# Fitting a Helical Minibinder to a DUF721 Domain Protein

The target was a DUF721 domain-containing protein from an unclassified member of the Cyanobacteriota.

Target sequence: MTQRRAKQSQLSALGAILPQVVASLSLDERVQDMGIMNRFAELVDPVFSGWVEPRRLRLLRHKRVLDVVVANATVKTEFQFHCHQLLSQLNSRLIADGLDARFRVDDIRLQVGSLQATVG

Starting binder sequence: MYDLLIEFLSVLYEGMRRAERGELDEEATDRFIRRLMRIFRRFLRRWREALQRGDLTHFRRRSYEFVYDVMSEILATLLRRLEEARRRSQ

Backbone model:
């Protein structure tokens, strides 16, 4: 079998490319945040479906805060009574799923805002 | 759709480990790209089916859009950078 001298001159382009792609997109943080928000959405009582939406996770004064949009002040008042239990349930779910404690959600912050997205 | 994003990223990180260890030749690289494309096409089919049912909440619609943005940005970047690298080696 003829051996072509194709060592380093035919280096796989992916070796140089993939780390740059991963770094440029901050994929670990974005994917973890989406996963946490999905778990939150699964834990919310179906009666609030369409009236409560997780928006983002952010770091505020060294605390991880889940921003949640609620449709109006009435929903905010009603949903507020559930937040402490939901936070506990969410964090218990994260632990059960094997996520590191650094991903724990420290607080839920409710804000009245538009949930009506124009389709398209 | 979260399950498909995790699968996509698992394949991506596996490819990254192999590339860092020098284990991807041209054929393996092509198979890696095709594997990512297959997952992306499965995601698009699932999203189309969800749109046809017409039962998406605001959050679920935003979730599909987020997954699309991540997968498409990764694929577009990979293909562009790979083409650039291949052109330089010619």
């Amino acid at each position: 079998m003829t051996q072509r001298r194709a060592k380093q001159s035919q280096l796989s382009a992916l070796g140089a490319i993939l780390p740059q792609v991963v770094a440029s997109l901050s994929l670990d943080e974005r994917v973890q945040d989406m996963g946490i928000m999905n778990r939150f959405a699964e834990l919310v009582d179906p009666v609030f479906s369409g009236w409560v939406e997780p928006r983002r996770l952010r770091l505020l004064r060294h605390k991880r805060v889940l921003d949640v949009v609620v449709a109006n002040a009435t929903v905010k008042t009603e949903f507020q009574f559930h937040c402490h239990q939901l936070l506990s349930q969410l964090n218990s779910r994260l632990i059960a799923d094997g996520l590191d404690a650094r991903f724990r959600v420290d607080d839920i912050r409710l804000q009245v805002g538009s949930l009506q997205a124009t389709v398209g | 759709m979260y399950d498909l994003l995790i699968e996509f990223l698992s394949v991506l990180y596996e490819g990254m480990r192999r590339a860092e260890r020098g284990e991807l030749d041209e054929e393996a690289t092509d198979r890696f790209i095709r594997r990512l494309m297959r997952i992306f096409r499965r995601f698009l089919r699932r999203w189309r089916e969800a749109l046809q049912r017409g039962d998406l909440t605001h959050f679920r619609r935003r979730s599909y859009e987020f997954v699309y943005d991540v997968m498409s940005e990764i694929l577009a970047t990979l293909l562009r950078r790979l083409e650039e690298a291949r052109r330089r080696s010619q």

The starting design, a 90-residue minibinder with three helices, had no reliably modelled position on the target and served as the first lead. All structures and binding effects here are model predictions, and experiments might show otherwise.

## 1. E73P and L78Q

The variant with E73P and L78Q was expected to bind more weakly than the starting design, which remained the lead. Neither had a dependable pose, so contacts could not explain the difference. Both mutations lay in helix 3, where proline would disturb backbone hydrogen bonding and glutamine would replace a hydrophobic side chain.

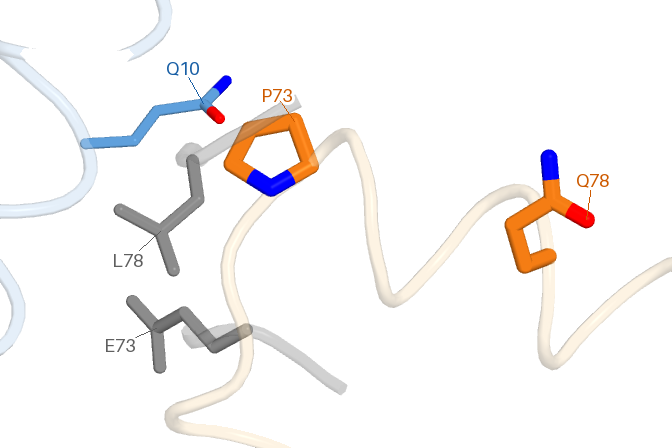
The E73P and L78Q variant with the previous binder overlaid and target Gln10 drawn; close-ups show old side chains in gray, new ones in orange and target residues in blue. Throughout, dashed lines are the polar contacts of just the one model drawn; a bond that most other predictions lack is treated as absent in the text.

## 2. Y2M and T29S

After Y2M and T29S, the binder was predicted to hold the target far more tightly, and this variant became the current lead. A defined pose emerged. In helix 1, binder Met2 lay against target Met34 and Asn38. In helix 2, binder Ser29 hydrogen-bonded to target Ser12 and touched target Leu14. Flexible methionine and compact serine may have fitted where their predecessors could not, but their contributions were not separated.

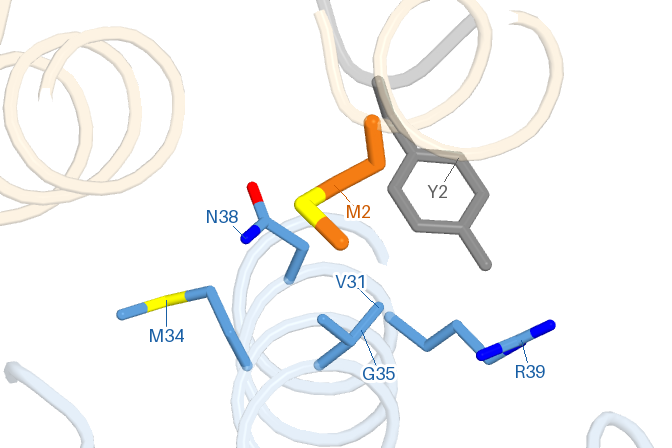
Y2M beside target Val31, Met34 and Asn38.

## 3. A85E

A85E rated as a gain in predicted binding and joined the current lead. Near the end of helix 3, binder Ala85 had only grazed target Ala13, whereas glutamate rested against both Ala13 and Ile17. Binder Ala19 lost touch with target Leu18. No salt bridge appeared, so the benefit may have come from glutamate's methylene groups covering a hydrophobic patch.

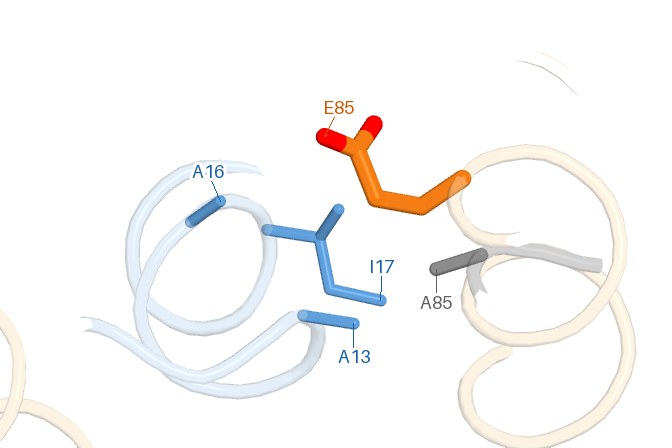
A85E beside target Ala13 and Ile17.

## 4. R81V

The R81V variant underperformed the current lead in modelled binding and was set aside. Binder Arg81, in helix 3, had lain along target Ile17 and Val21 and hydrogen-bonded to Gln20. Valine touched target Ala13 and Ile17 but reached neither Gln20 nor Val21. Despite new contacts elsewhere, binder Ala19 and Glu20 also separated from target Pro19. Arginine's long stem and polar tip seemed to suit this mixed surface.

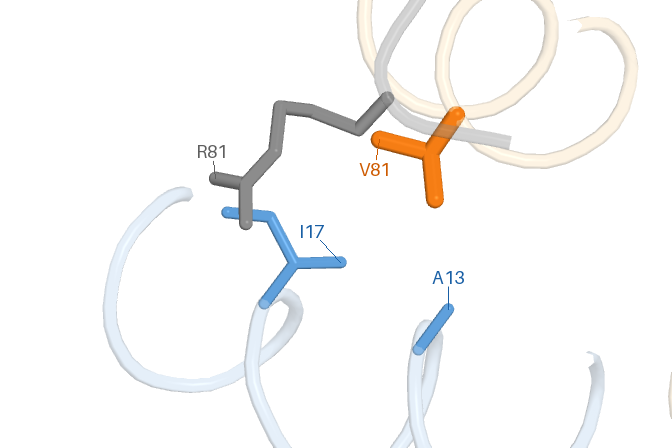
R81V beside target Ala13 and Ile17, with the previous binder overlaid.

## 5. R81Y

Carrying R81Y, the modelled complex appeared less stable than the current lead's, so arginine stayed. Like valine, tyrosine met target Ala13 and Ile17 and gave up Gln20 and Val21, while helix 1 again loosened around target Pro19. Bulk and a hydroxyl group evidently could not substitute for arginine's flexible reach.

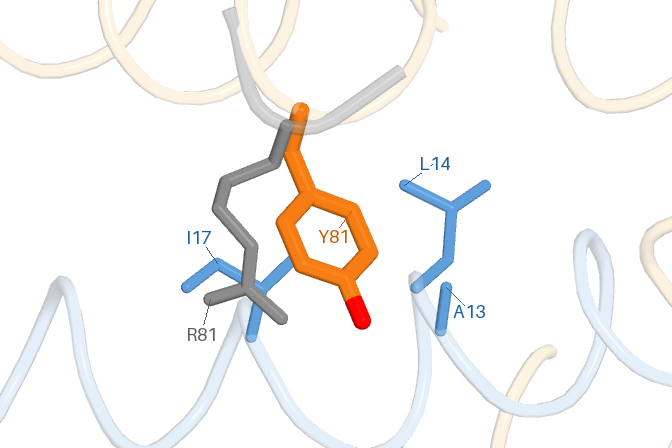
R81Y beside target Ala13, Leu14 and Ile17, with the previous binder overlaid.

## 6. F66Y and L79E

With F66Y and L79E, expected binding was far weaker than the current lead's, and neither was kept. The pose became uncertain. In helix 3, binder Phe66 had nestled against target Arg30, Val31 and Met34, while binder Leu79 had no persistent target contact. A buried hydroxyl or a charge that unsettled the fold could each have been responsible.

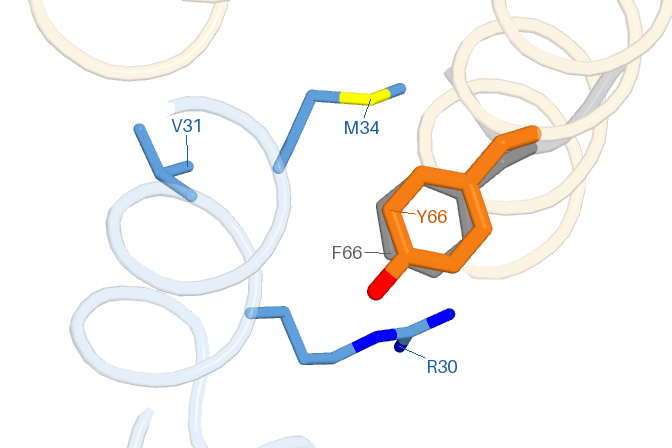
F66Y beside target Arg30, Val31 and Met34.

## 7. V70M

After V70M, the binder was predicted to grip more loosely than the current lead, which stood. In helix 3, valine had only brushed target Leu27 and Arg30, whereas methionine pressed against both and against Val31. However, binder Arg62 no longer packed against target Glu53. Filling one space may have displaced a more useful contact.

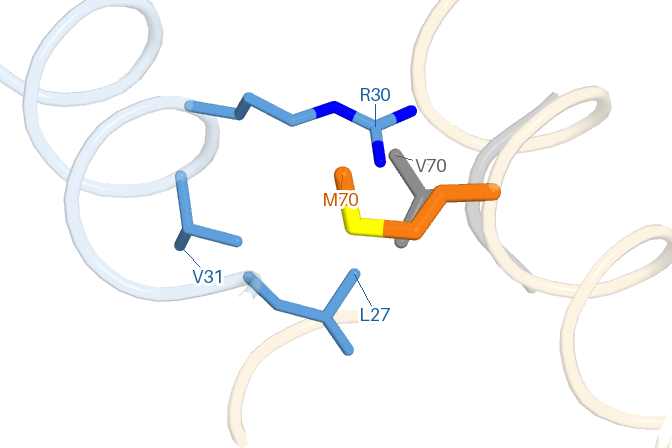
V70M beside target Leu27, Arg30 and Val31.

## 8. E26L

E26L counted as a loss in predicted binding and was dropped. Binder Glu26, in helix 2, had touched target Ser12, but leucine met Ala13 instead. The backbone hydrogen bond from binder Leu24 to target Ser12 disappeared, as did contacts of binder Ala19 and Glu20 with target Pro19. The hydrophobic replacement probably disturbed the seating of this polar edge.

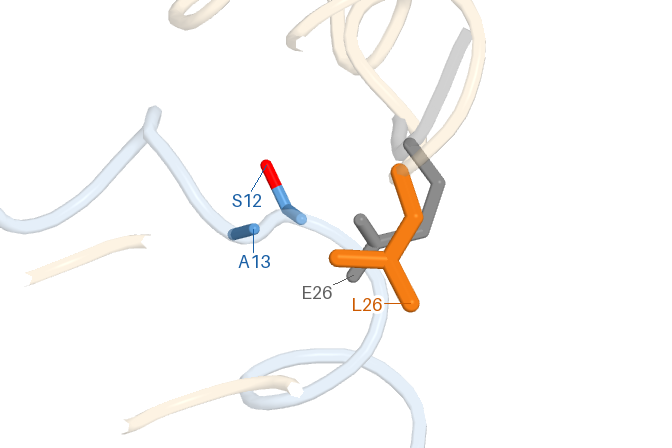
E26L beside target Ser12 and Ala13.

## 9. M37Q and T77I

The M37Q and T77I variant fell short of the current lead in computed binding and was not retained. Binder position 37, in helix 2, had no lasting target contact either way, and position 77, in helix 3, touched target Val21 as either threonine or isoleucine. Losses arose elsewhere, including the salt bridge between binder Glu73 and target Arg30. The effect looked indirect and could not be assigned to either mutation.

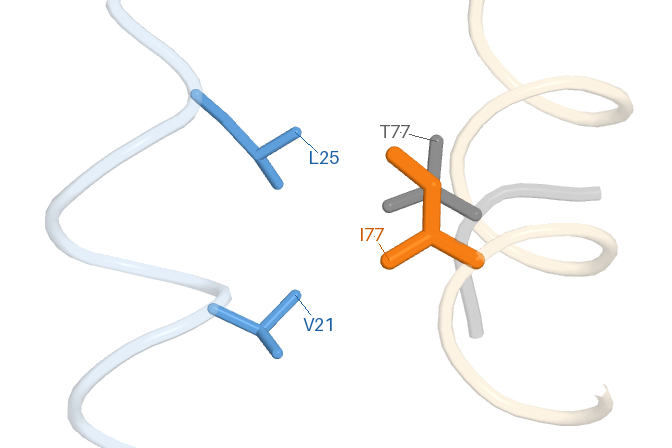
T77I beside target Val21 and Leu25.

## 10. L12N and F59L

Carrying L12N and F59L, the modelled complex appeared much less stable than the current lead's, and both were discarded. The pose shifted. In helix 1, binder Leu12 had met target Val22, whereas asparagine touched Leu18. In helix 3, binder Phe59 had filled a site lined by target Met34, Met37, Asn38, Ala41, Glu53 and Pro54, of which leucine kept only Met37, Asn38 and Pro54. Either mutation could have weakened hydrophobic anchoring.

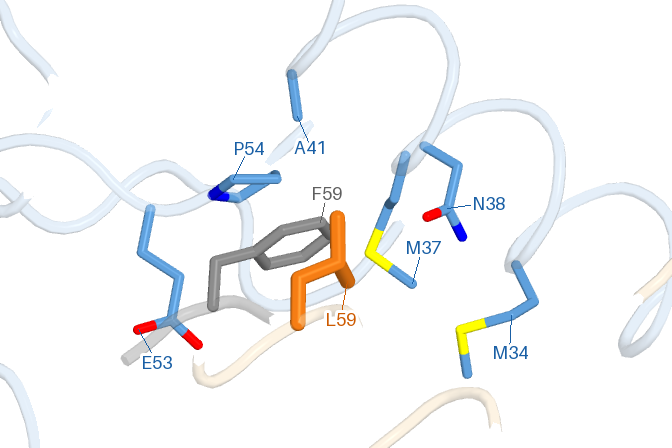
F59L among target Met34, Met37, Asn38, Ala41, Glu53 and Pro54.

## 11. F59W

For F59W, expected binding was much weaker than the current lead's, so phenylalanine remained. Tryptophan kept all the same target neighbors and added a hydrogen bond to Asn38. Yet binder Arg62 lost its hydrogen bonds to the backbone of target Pro54 and Arg55, and binder Met2 left target Asn38. The larger ring may have wedged the surrounding surfaces apart.

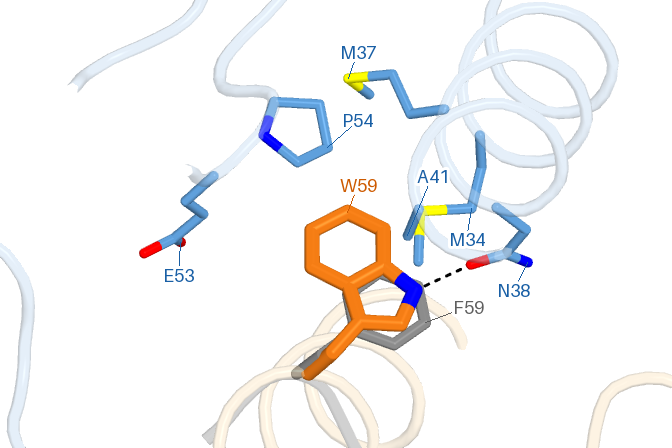
F59W near target Met34, Asn38 and Pro54, with the previous binder overlaid.

## 12. F59V

After F59V, the predicted hold was far looser than the current lead's, and the mutation was rejected. Of phenylalanine's target partners, valine reached only Ala41. Binder Leu5 and Leu9 also withdrew from target Val31, and binder Met2 from target Asn38. With smaller and larger residues both faring poorly, the site seemed closely matched to a phenyl ring.

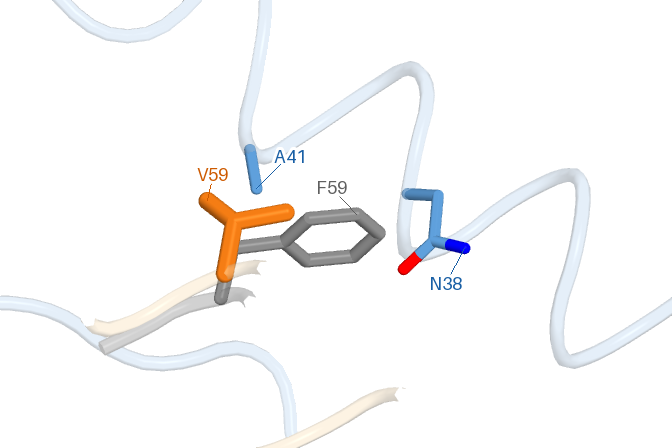
F59V beside target Asn38 and Ala41, with the previous binder overlaid.

## 13. A19D

A19D rated as a large loss in predicted binding, leaving the current lead unchanged. Binder Ala19, in helix 1, had sat against target Gly15 and Pro19. Aspartate instead hydrogen-bonded to the Gly15 backbone, while binder Leu12 and Met16 slid from target Val22 to Leu18. That bond probably could not repay the cost of forcing a charge into a close, largely nonpolar fit.

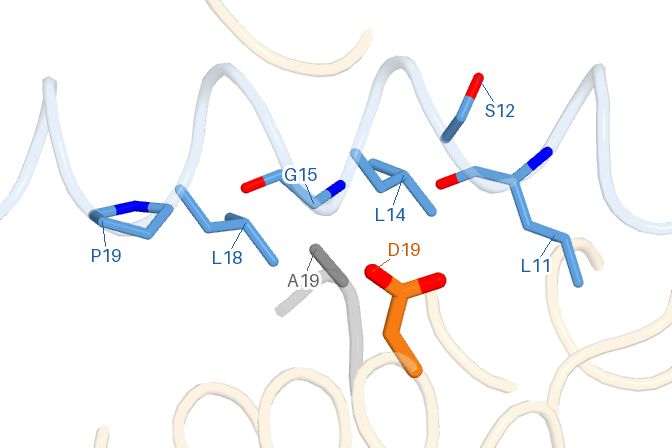
A19D beside target Gly15, Leu18 and Pro19.

## 14. M2W

The M2W variant trailed the current lead in modelled binding and was not adopted. Tryptophan kept methionine's contact with target Met34 and added Val31 and Gly35, but gave up Asn38. Binder Arg62 also stopped packing against target Glu53. A broad, rigid ring seemed less able to follow this helical surface.

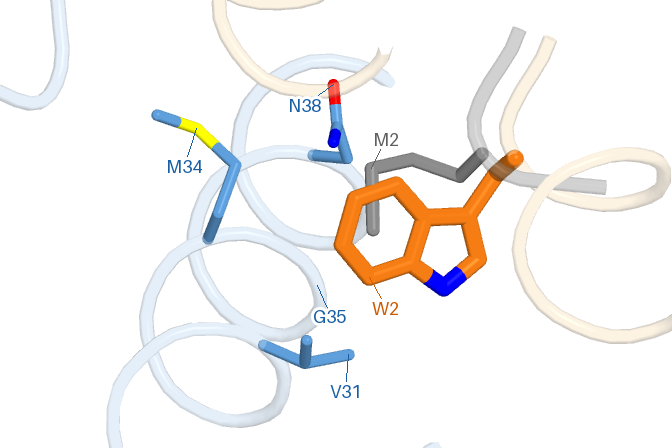
M2W beside target Val31, Met34, Gly35 and Asn38.

## 15. L9M and V70M

Carrying L9M and V70M, the modelled complex appeared far less stable than the current lead's, and the pair was dropped. In helix 1, binder Leu9 had touched target Val31, but methionine found no consistent partner. Binder Met70 now met only target Leu27. Since V70M alone had cost less, replacing leucine probably added to the damage.

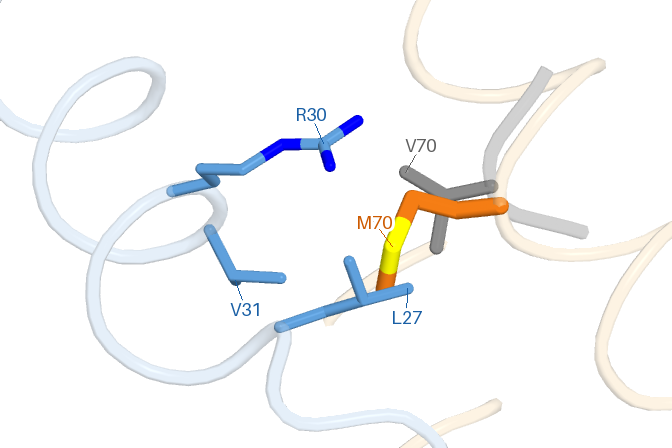
V70M, from the double mutant, beside target Leu27, Arg30 and Val31.

## 16. M2R

With M2R, expected binding fell far below the current lead's, so methionine stayed. No reliable pose remained to replace the one that had set binder Met2 against target Met34 and Asn38. A charged tip may have been unwelcome there. Together with M2W, this suggested a preference for a flexible, nonpolar side chain.

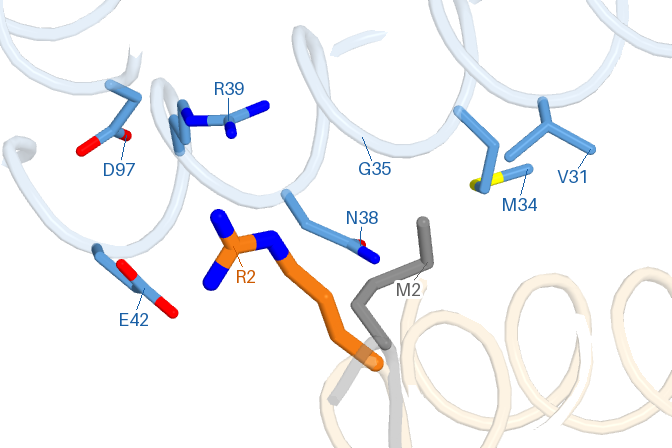
M2R near target Met34, Asn38 and Arg39.

## 17. F59W and F66Y

After F59W and F66Y, the predicted grip was much looser than the current lead's, and neither was carried forward. The binder, whose phenylalanines had flanked target Met34, could no longer be placed with confidence. F59W alone had been costly but retained a pose. Both variants containing F66Y lost theirs, casting suspicion on the hydroxyl, although that mutation was never tried alone.

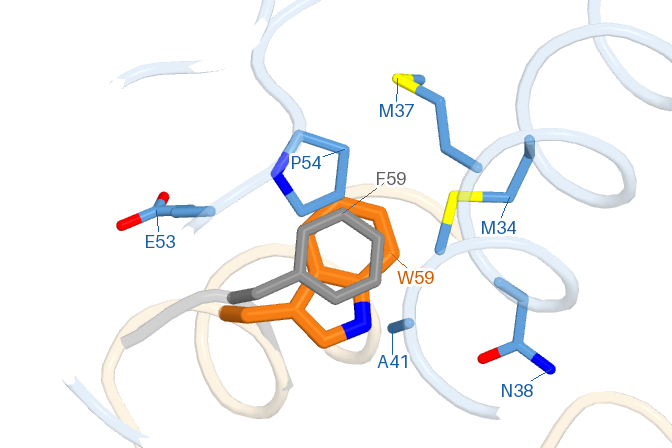
F59W, from the double mutant, near target Met34, Asn38 and Pro54.

## 18. L24E and R62N

L24E with R62N counted as a large loss in predicted binding, and the current lead stood. The pose again became uncertain. Binder Leu24, in a loop, had covered target Leu14 and Gly15 and hydrogen-bonded through its backbone to Ser12. Binder Arg62, in helix 3, had formed a salt bridge with target Glu53 and hydrogen bonds to the Pro54 and Arg55 backbone, despite Arg55's like charge. Either adding a charge to the hydrophobic contact or shortening the arginine could explain the result.

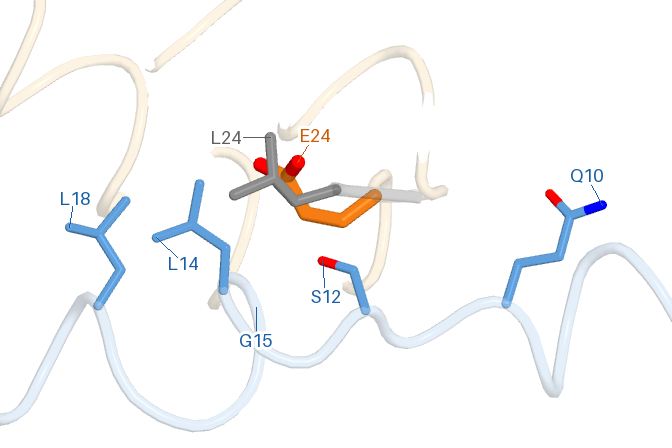
L24E near target Ser12, Leu14 and Gly15, with the variant overlaid on the earlier pose.

## The best design and what the target favors

The best design came from variant 3 and carried Y2M, T29S and A85E. It had a confidently modelled interface and far stronger predicted binding than the start.

Final binder sequence: MMDLLIEFLSVLYEGMRRAERGELDEEASDRFIRRLMRIFRRFLRRWREALQRGDLTHFRRRSYEFVYDVMSEILATLLRRLEEERRRSQ

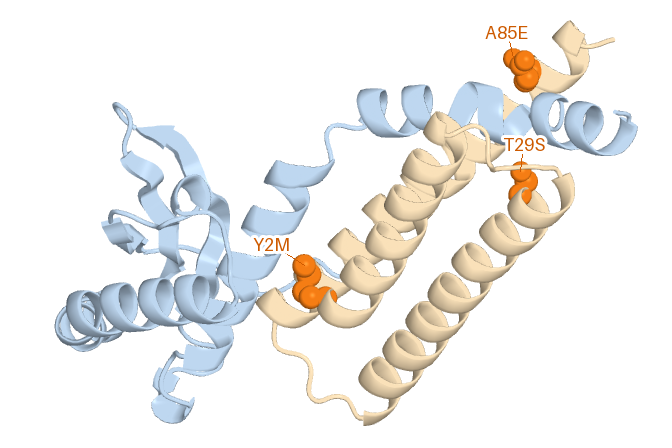
The final complex, with the target in pale blue, the binder in pale orange and side chains changed from the start as orange spheres.

Around target Val31, Met34 and Asn38, the predictions favored closely fitted hydrophobic binder residues: phenylalanine at 59, flexible methionine at 2 and, on less direct evidence, Leu9 and Phe66. Valine sufficed at 70. Along the target helix from Ala13 to Val22, they favored small Ala19 and long side chains with polar tips, Arg81 and Glu85.

Polar contacts framed this core. Binder Ser29 and the Leu24 backbone engaged target Ser12, with binder Glu26 alongside, while binder Arg62 and Glu73 paired with target Glu53 and Arg30, respectively. Of these binder residues, only Glu26 was mutated alone.

The predictions argued against charges at binder positions 2 and 19, larger side chains at 2 and 70, and resizing Phe59. An added contact or hydrogen bond was generally a poor trade when it displaced the interactions around it.